# Tuning a minibinder against an ArsR family regulator

The target is an ArsR family DNA-binding transcriptional regulator from Clostridiales Family XVII. Incertae Sedis.

Target sequence: MAEKTTETYALWADFWQALSHPIRLRVLETLRQHGELNVGQLVDRVGIGQGHLSNHLACLKNCGLVTTEAQGRYVYYRMADDRVPALLDLGEAIFSDHWAGVATCAVVSRPAVPNRE

Starting binder: SKEKRKRLEKLEKKFEKLFEKYAEKLEEDPYAYSHFETMVATNLGLIAYNLDKIDKISDEDFEEIVEDLKEDLEGIEEFAEEQLEKIKARKAQ

All structures and binding effects here are model predictions, so experiments could tell a different story.

## Around target Q50 to N55 and Y74

Candidate 1 puts M39→E/D68→L/D72→N into the starting binder, the first template, and is predicted to impair binding. Binder E39 adds hydrogen bonds to target S54 and the N55 backbone. However, binder L68 and N72 lose the hydrogen bonds that the aspartates make to the target's G51 backbone and S54, which may outweigh the gain.

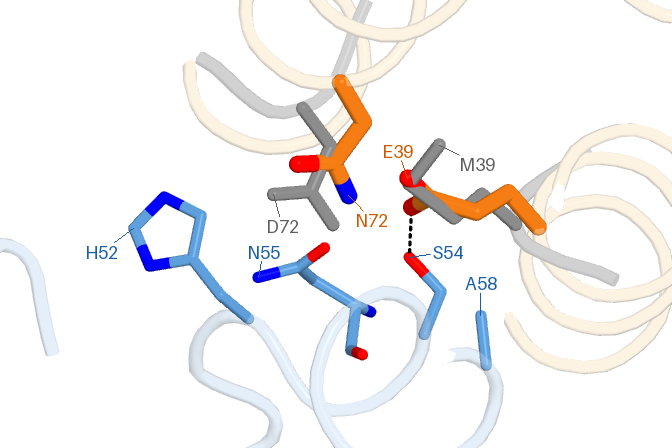
M39→E and D72→N near target H52, S54 and N55, with old side chains in gray, new ones in orange and target residues in blue. Each close-up shows one of several predicted models, with close polar atoms joined by dashes; the discussion ignores those that don't recur across predictions.

With Y31→F/M39→S/D72→L, candidate 2, predicted affinity decreases sharply. The binder cannot be placed reliably, so its new contacts are unknown. Serine may be too short to cover target S54 and N55 as methionine does, and leucine cannot reproduce the aspartate's hydrogen bond to S54.

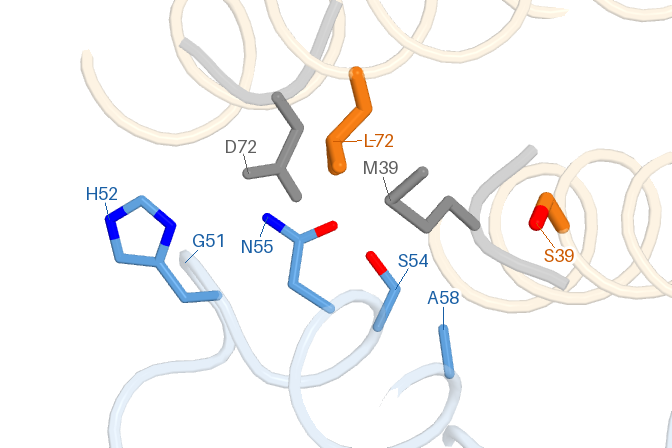
D72→L and M39→S beside target H52, S54 and N55.

Candidate 3, G45→V/L46→S/I65→D, is expected to reduce affinity greatly. In the template, binder L46 rests against target V39 and Q50, with binder G45 and I65 at the fringe of that patch. No dependable bound arrangement emerges, so lost nonpolar contact is only a possible explanation.

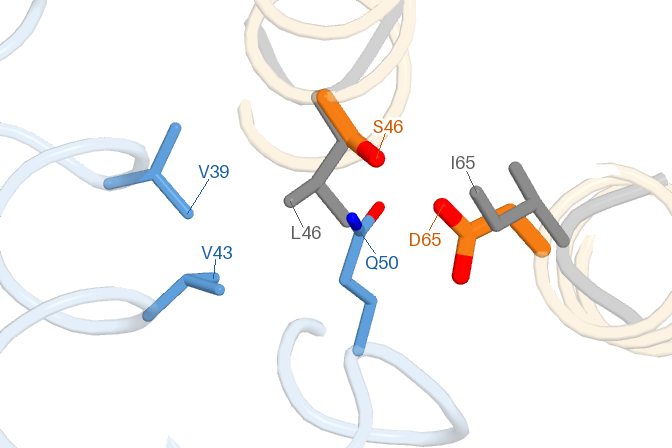
L46→S and I65→D, overlaid on the template's pose, near target V39, V43 and Q50.

D52→V, candidate 4, leaves predicted affinity essentially unchanged. Binder D52 only grazes target Y74, and valine finds no lasting partner, suggesting that this position contributes little. The starting design remains the template.

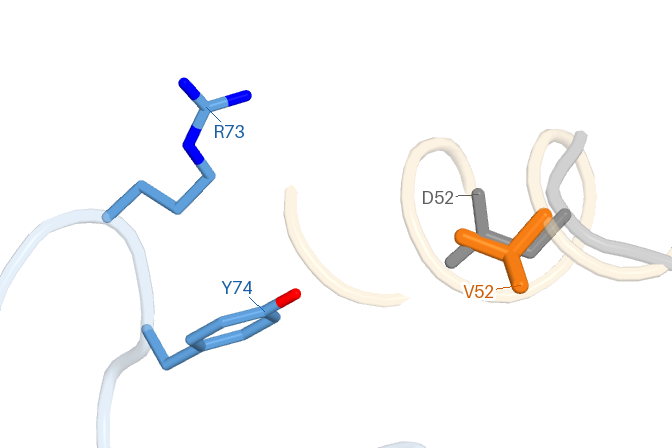
D52→V near target R73 and Y74.

## Along binder helix 2, from target N62 to D44

Candidate 5, S34→D/H35→N/G45→A, is computed to be about neutral and is not kept. Binder D34 forms a salt bridge with target K61, and binder A45 meets target V39. Meanwhile, binder N35 loses the histidine's contact with target A58 and C59, and the binder's Y31 backbone lets go of target N62. These gains and losses plausibly cancel.

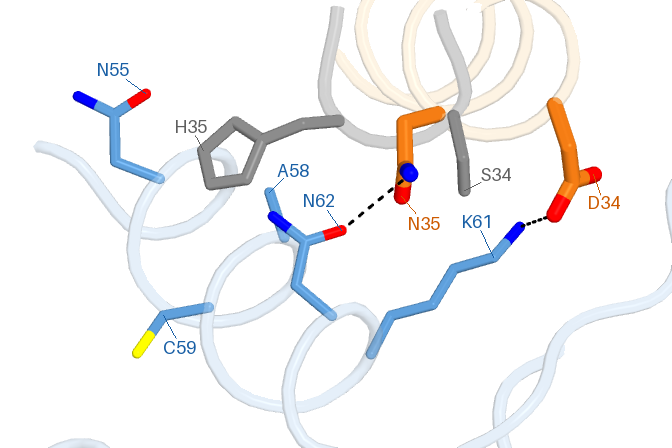
H35→N and S34→D beside target A58, C59, K61 and N62.

Y31→H/H35→Q/Y49→K, candidate 6, is predicted to impair binding severely. There is no trustworthy complex to inspect, but each substitution alters a contacting ring. Binder Y49, for instance, normally lies across target G40, V43 and D44 and hydrogen bonds to D44. Lysine could complement that aspartate's charge but lacks the flat surface.

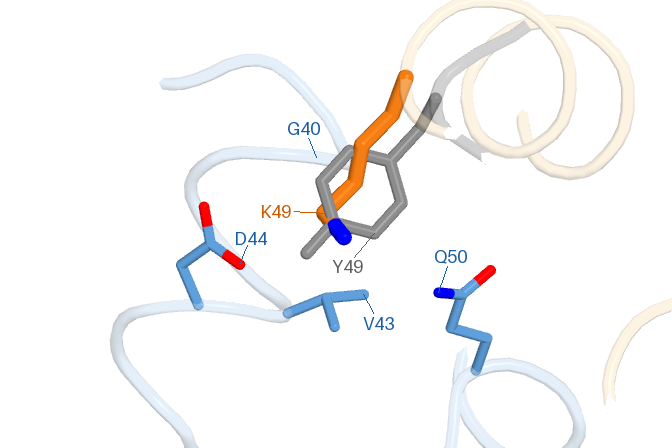
Y49→K near target G40, V43 and D44.

Candidate 7 carries M39→E/L46→S, and predicted affinity holds about level. Binder E39 hydrogen bonds to target S54 and the N55 backbone and pairs with target R116. Binder S46 gives up the leucine's contact with target V39, and binder N50 loses its hydrogen bond to target Q50. This looks like an even trade, and the template stays.

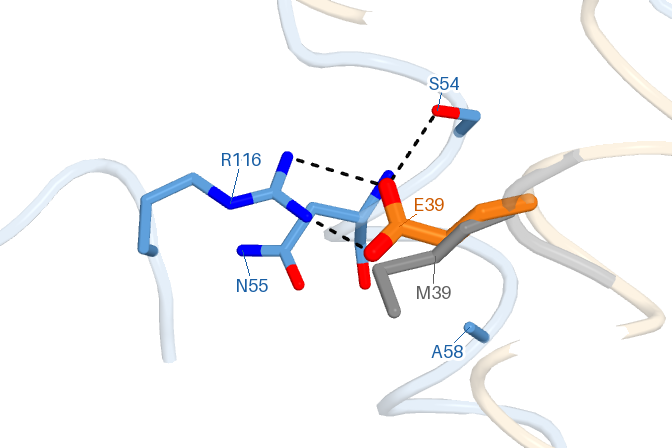
M39→E with target S54, N55 and R116.

For candidate 8, Y49→N/I65→Y/D72→Q is computed to be unfavorable. Binder Y65 settles against target Q50, while binder Q72 hydrogen bonds to target S54 and the G51 backbone. The likelier cost is at binder position 49, where the small asparagine still reaches target G40 but no longer V43 or D44.

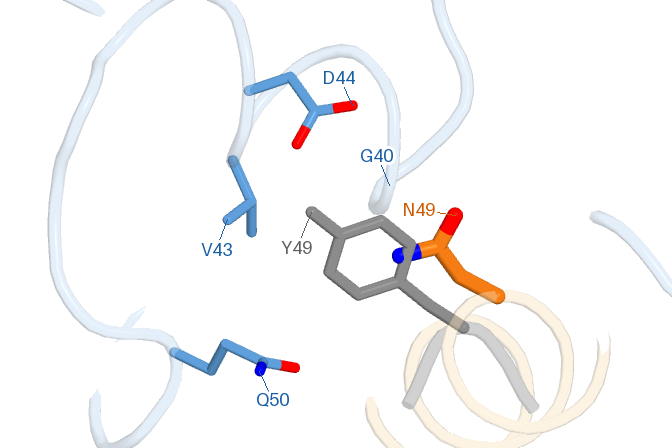
Y49→N facing target G40, V43, D44 and Q50.

Candidate 9, M39→T/D72→L, is expected to reduce affinity. Binder T39 falls out of steady contact with target S54 and N55, and binder L72 cannot hydrogen bond to that serine. Binder H35 and T38 also lose touch with target A58, so the disturbance seems to spread along the helix.

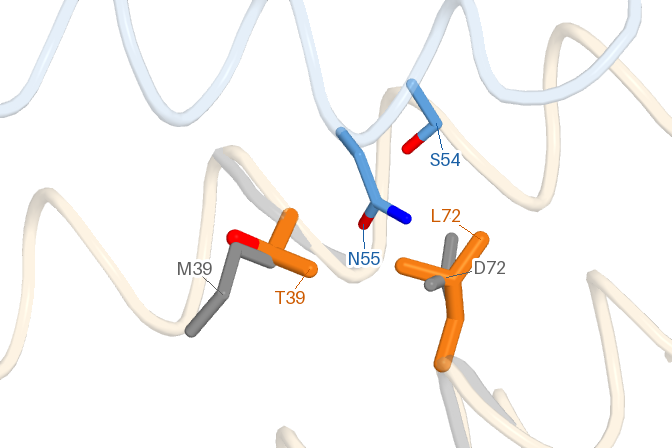
D72→L and M39→T near target S54 and N55, with the template overlaid on the new pose.

## Target V39 and the R73 to Y77 segment

Candidate 10 is A48→E alone, and it is predicted to improve binding. Alanine only brushes target R73, whereas glutamate has the reach and negative charge to form a salt bridge with it, the probable source of the gain. This candidate becomes the template.

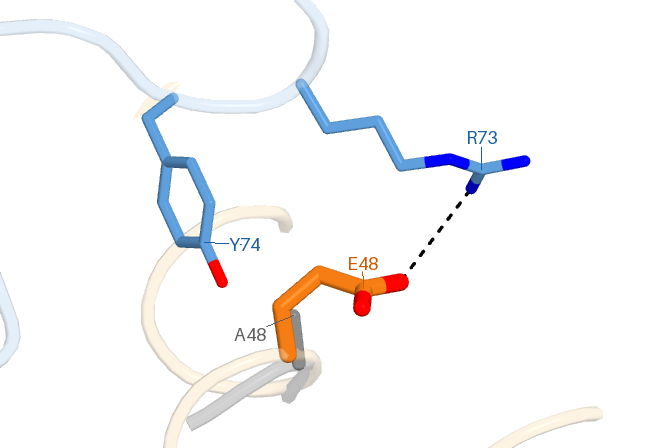
A48→E beside target R73 and Y74.

In candidate 11, T42→Y/G45→Y/E48→D is computed to be strongly unfavorable. Both tyrosines find nonpolar partners, including target V39, but binder Y42 loses the threonine's hydrogen bond to target Y77, and the shorter binder D48 no longer holds target R73. Crowding by the rings or the lost salt bridge could be responsible. Touching more of the target does not ensure a better prediction.

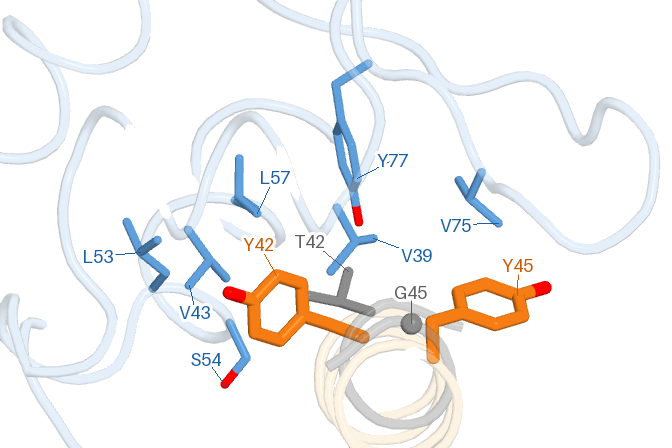
T42→Y and G45→Y among target V39, L53, L57, V75 and Y77.

With M39→R/G45→E/D68→N, candidate 12, predicted affinity increases. Binder R39 extends from target S54 across N55 and A58. Binder E45 lies against target V39 and Y74 and hydrogen bonds to the V75 backbone, where glycine offers almost nothing. Binder N68 simply keeps the contact with target G51. The two longer side chains are the likely contributors, though neither is tested alone. All three substitutions enter the template, which loses binder T42's hydrogen bond to target Y77.

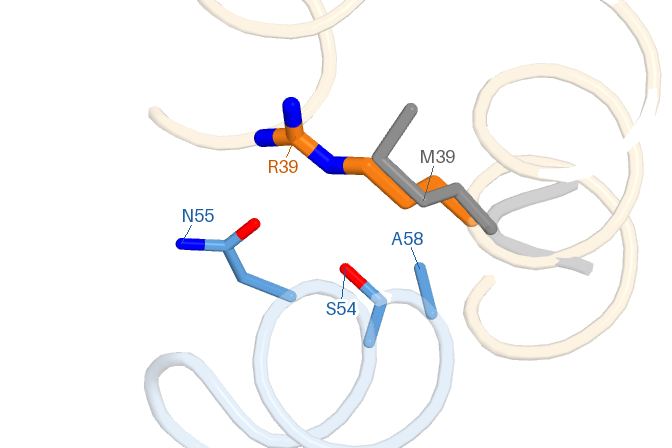
M39→R alongside target S54, N55 and A58.

Candidate 13, Y49→E, is expected to reduce affinity by a large margin. The tyrosine's spread over target G40, V43, D44 and Q50 disappears, along with its hydrogen bond to D44, an acid that may also repel the glutamate. A new salt bridge from binder D52 to target R73 does not compensate. As a lone substitution, this is the cleanest evidence for keeping binder Y49.

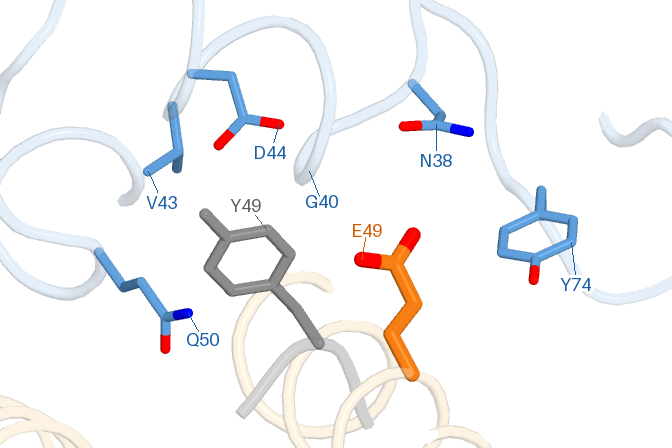
Y49→E near target G40, V43, D44, Q50 and Y74.

## Target N55 to N62 and the V75 backbone

H35→Y/A41→L, candidate 14, is expected to enhance affinity. Binder Y35 keeps the histidine's contact with target A58, reaches N62 and hydrogen bonds to N55, as suits a larger ring with a polar tip. Binder R39 trades its contact with target A58 for a hydrogen bond to S54. Binder L41 only skims target V75, so the tyrosine probably matters more, but the two are not separated. Both join the template.

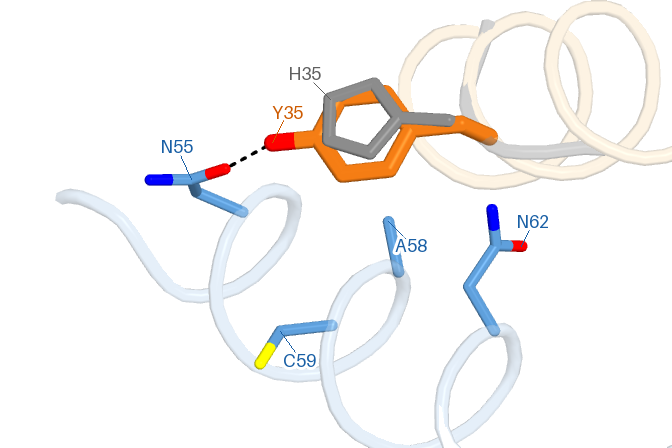
H35→Y beside target N55, A58 and N62.

Candidate 15 introduces Y35→M/E45→D/I65→V, and predicted affinity decreases. Binder M35 still covers target A58 and N62 but drops the hydrogen bond to N55. Binder D45 retains the bond to the target's V75 backbone while losing contact with Y74, and binder position 65 remains peripheral. Both of the first two replacements appear to do only part of the original job.

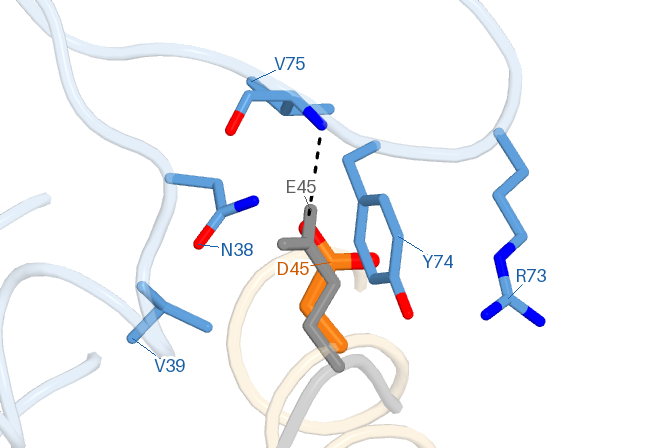
E45→D near target V39, Y74 and V75.

Y35→N/N68→D, candidate 16, is predicted to impair binding. Binder N35 hydrogen bonds to target N62 but gives up N55 and A58, and binder S34 and R39 lose their own hydrogen bonds to the target. Either residue at binder position 68 touches target G51, which points to the missing ring as the more probable cause.

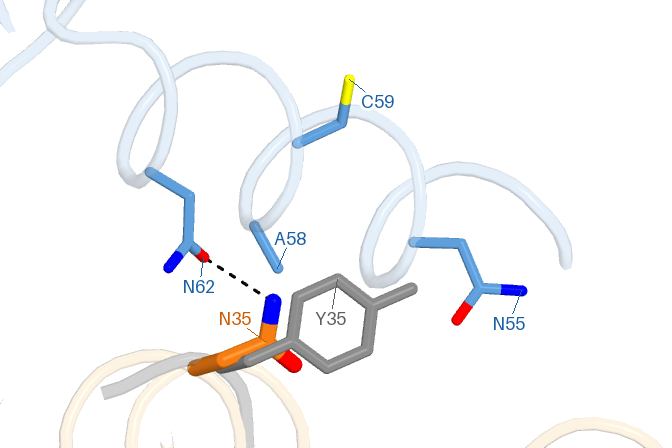
Y35→N with target N55, A58, C59 and N62.

Candidate 17, Y35→N/R39→M/E45→A, is computed to be highly unfavorable. The binder shifts on the target: its N35 now bonds to target K61, its M39 has no stable partner, and its A45 keeps only target V39. Removing several polar anchors together may be what lets the helix slide.

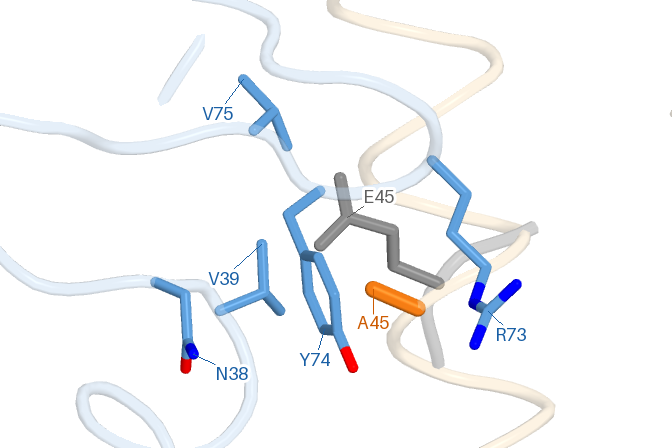
E45→A beside target V39, Y74 and V75.

Candidate 18, Y31→F/E45→A, is expected to reduce affinity. Binder F31 preserves the backbone hydrogen bond to target N62, which needs no hydroxyl. Binder A45 still meets target V39 but loses Y74 and the bond to the V75 backbone, making the loss of glutamate the more plausible cause.

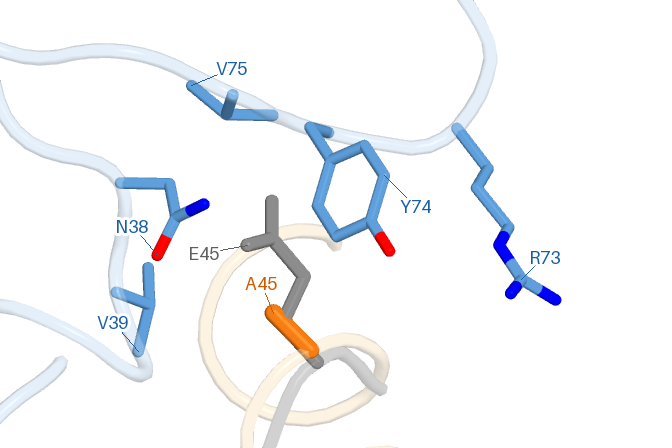
E45→A among target N38, V39, R73, Y74 and V75.

## The whole interface

The best design is candidate 14, which carries H35→Y/M39→R/A41→L/G45→E/A48→E/D68→N. Its complex is modelled with confidence, and it is predicted to bind far better than the starting design.

Final binder: SKEKRKRLEKLEKKFEKLFEKYAEKLEEDPYAYSYFETRVLTNLELIEYNLDKIDKISDEDFEEIVENLKEDLEGIEEFAEEQLEKIKARKAQ

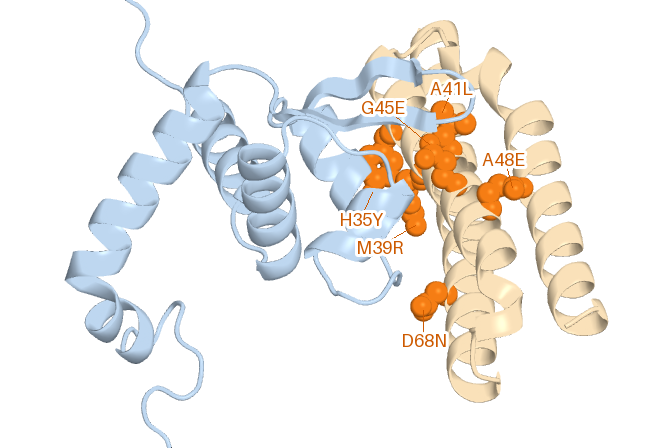
The final complex, with the target in pale blue, the binder in pale orange and side chains that differ from the start as orange spheres.

The predictions favor an interface carried mainly by binder helix 2, with side chains that combine surface contact and hydrogen bonding. Tyrosine at binder position 49, over target G40, V43 and D44, has the strongest support. Tyrosine also suits binder position 35, spanning target N55, A58 and N62.

Glutamate is favored at binder position 45, where it reaches both target Y74 and the V75 backbone. It also helps at binder position 48, although its salt bridge to target R73 is not a steady feature of the final model. Binder position 39 appears to suit a long side chain such as arginine along target S54 and N55, while binder N43 and D72 supply further hydrogen bonds to that serine. Binder T38, T42 and L46 cover the middle of the site. Binder L41 and N68 have no demonstrated benefit of their own.

The predictions argue against removing the ring at binder position 49, shortening the glutamates, placing bulky rings at 42 and 45 together, or replacing D72. Only the first of these warnings rests on a single substitution, and the others are inferred from combinations.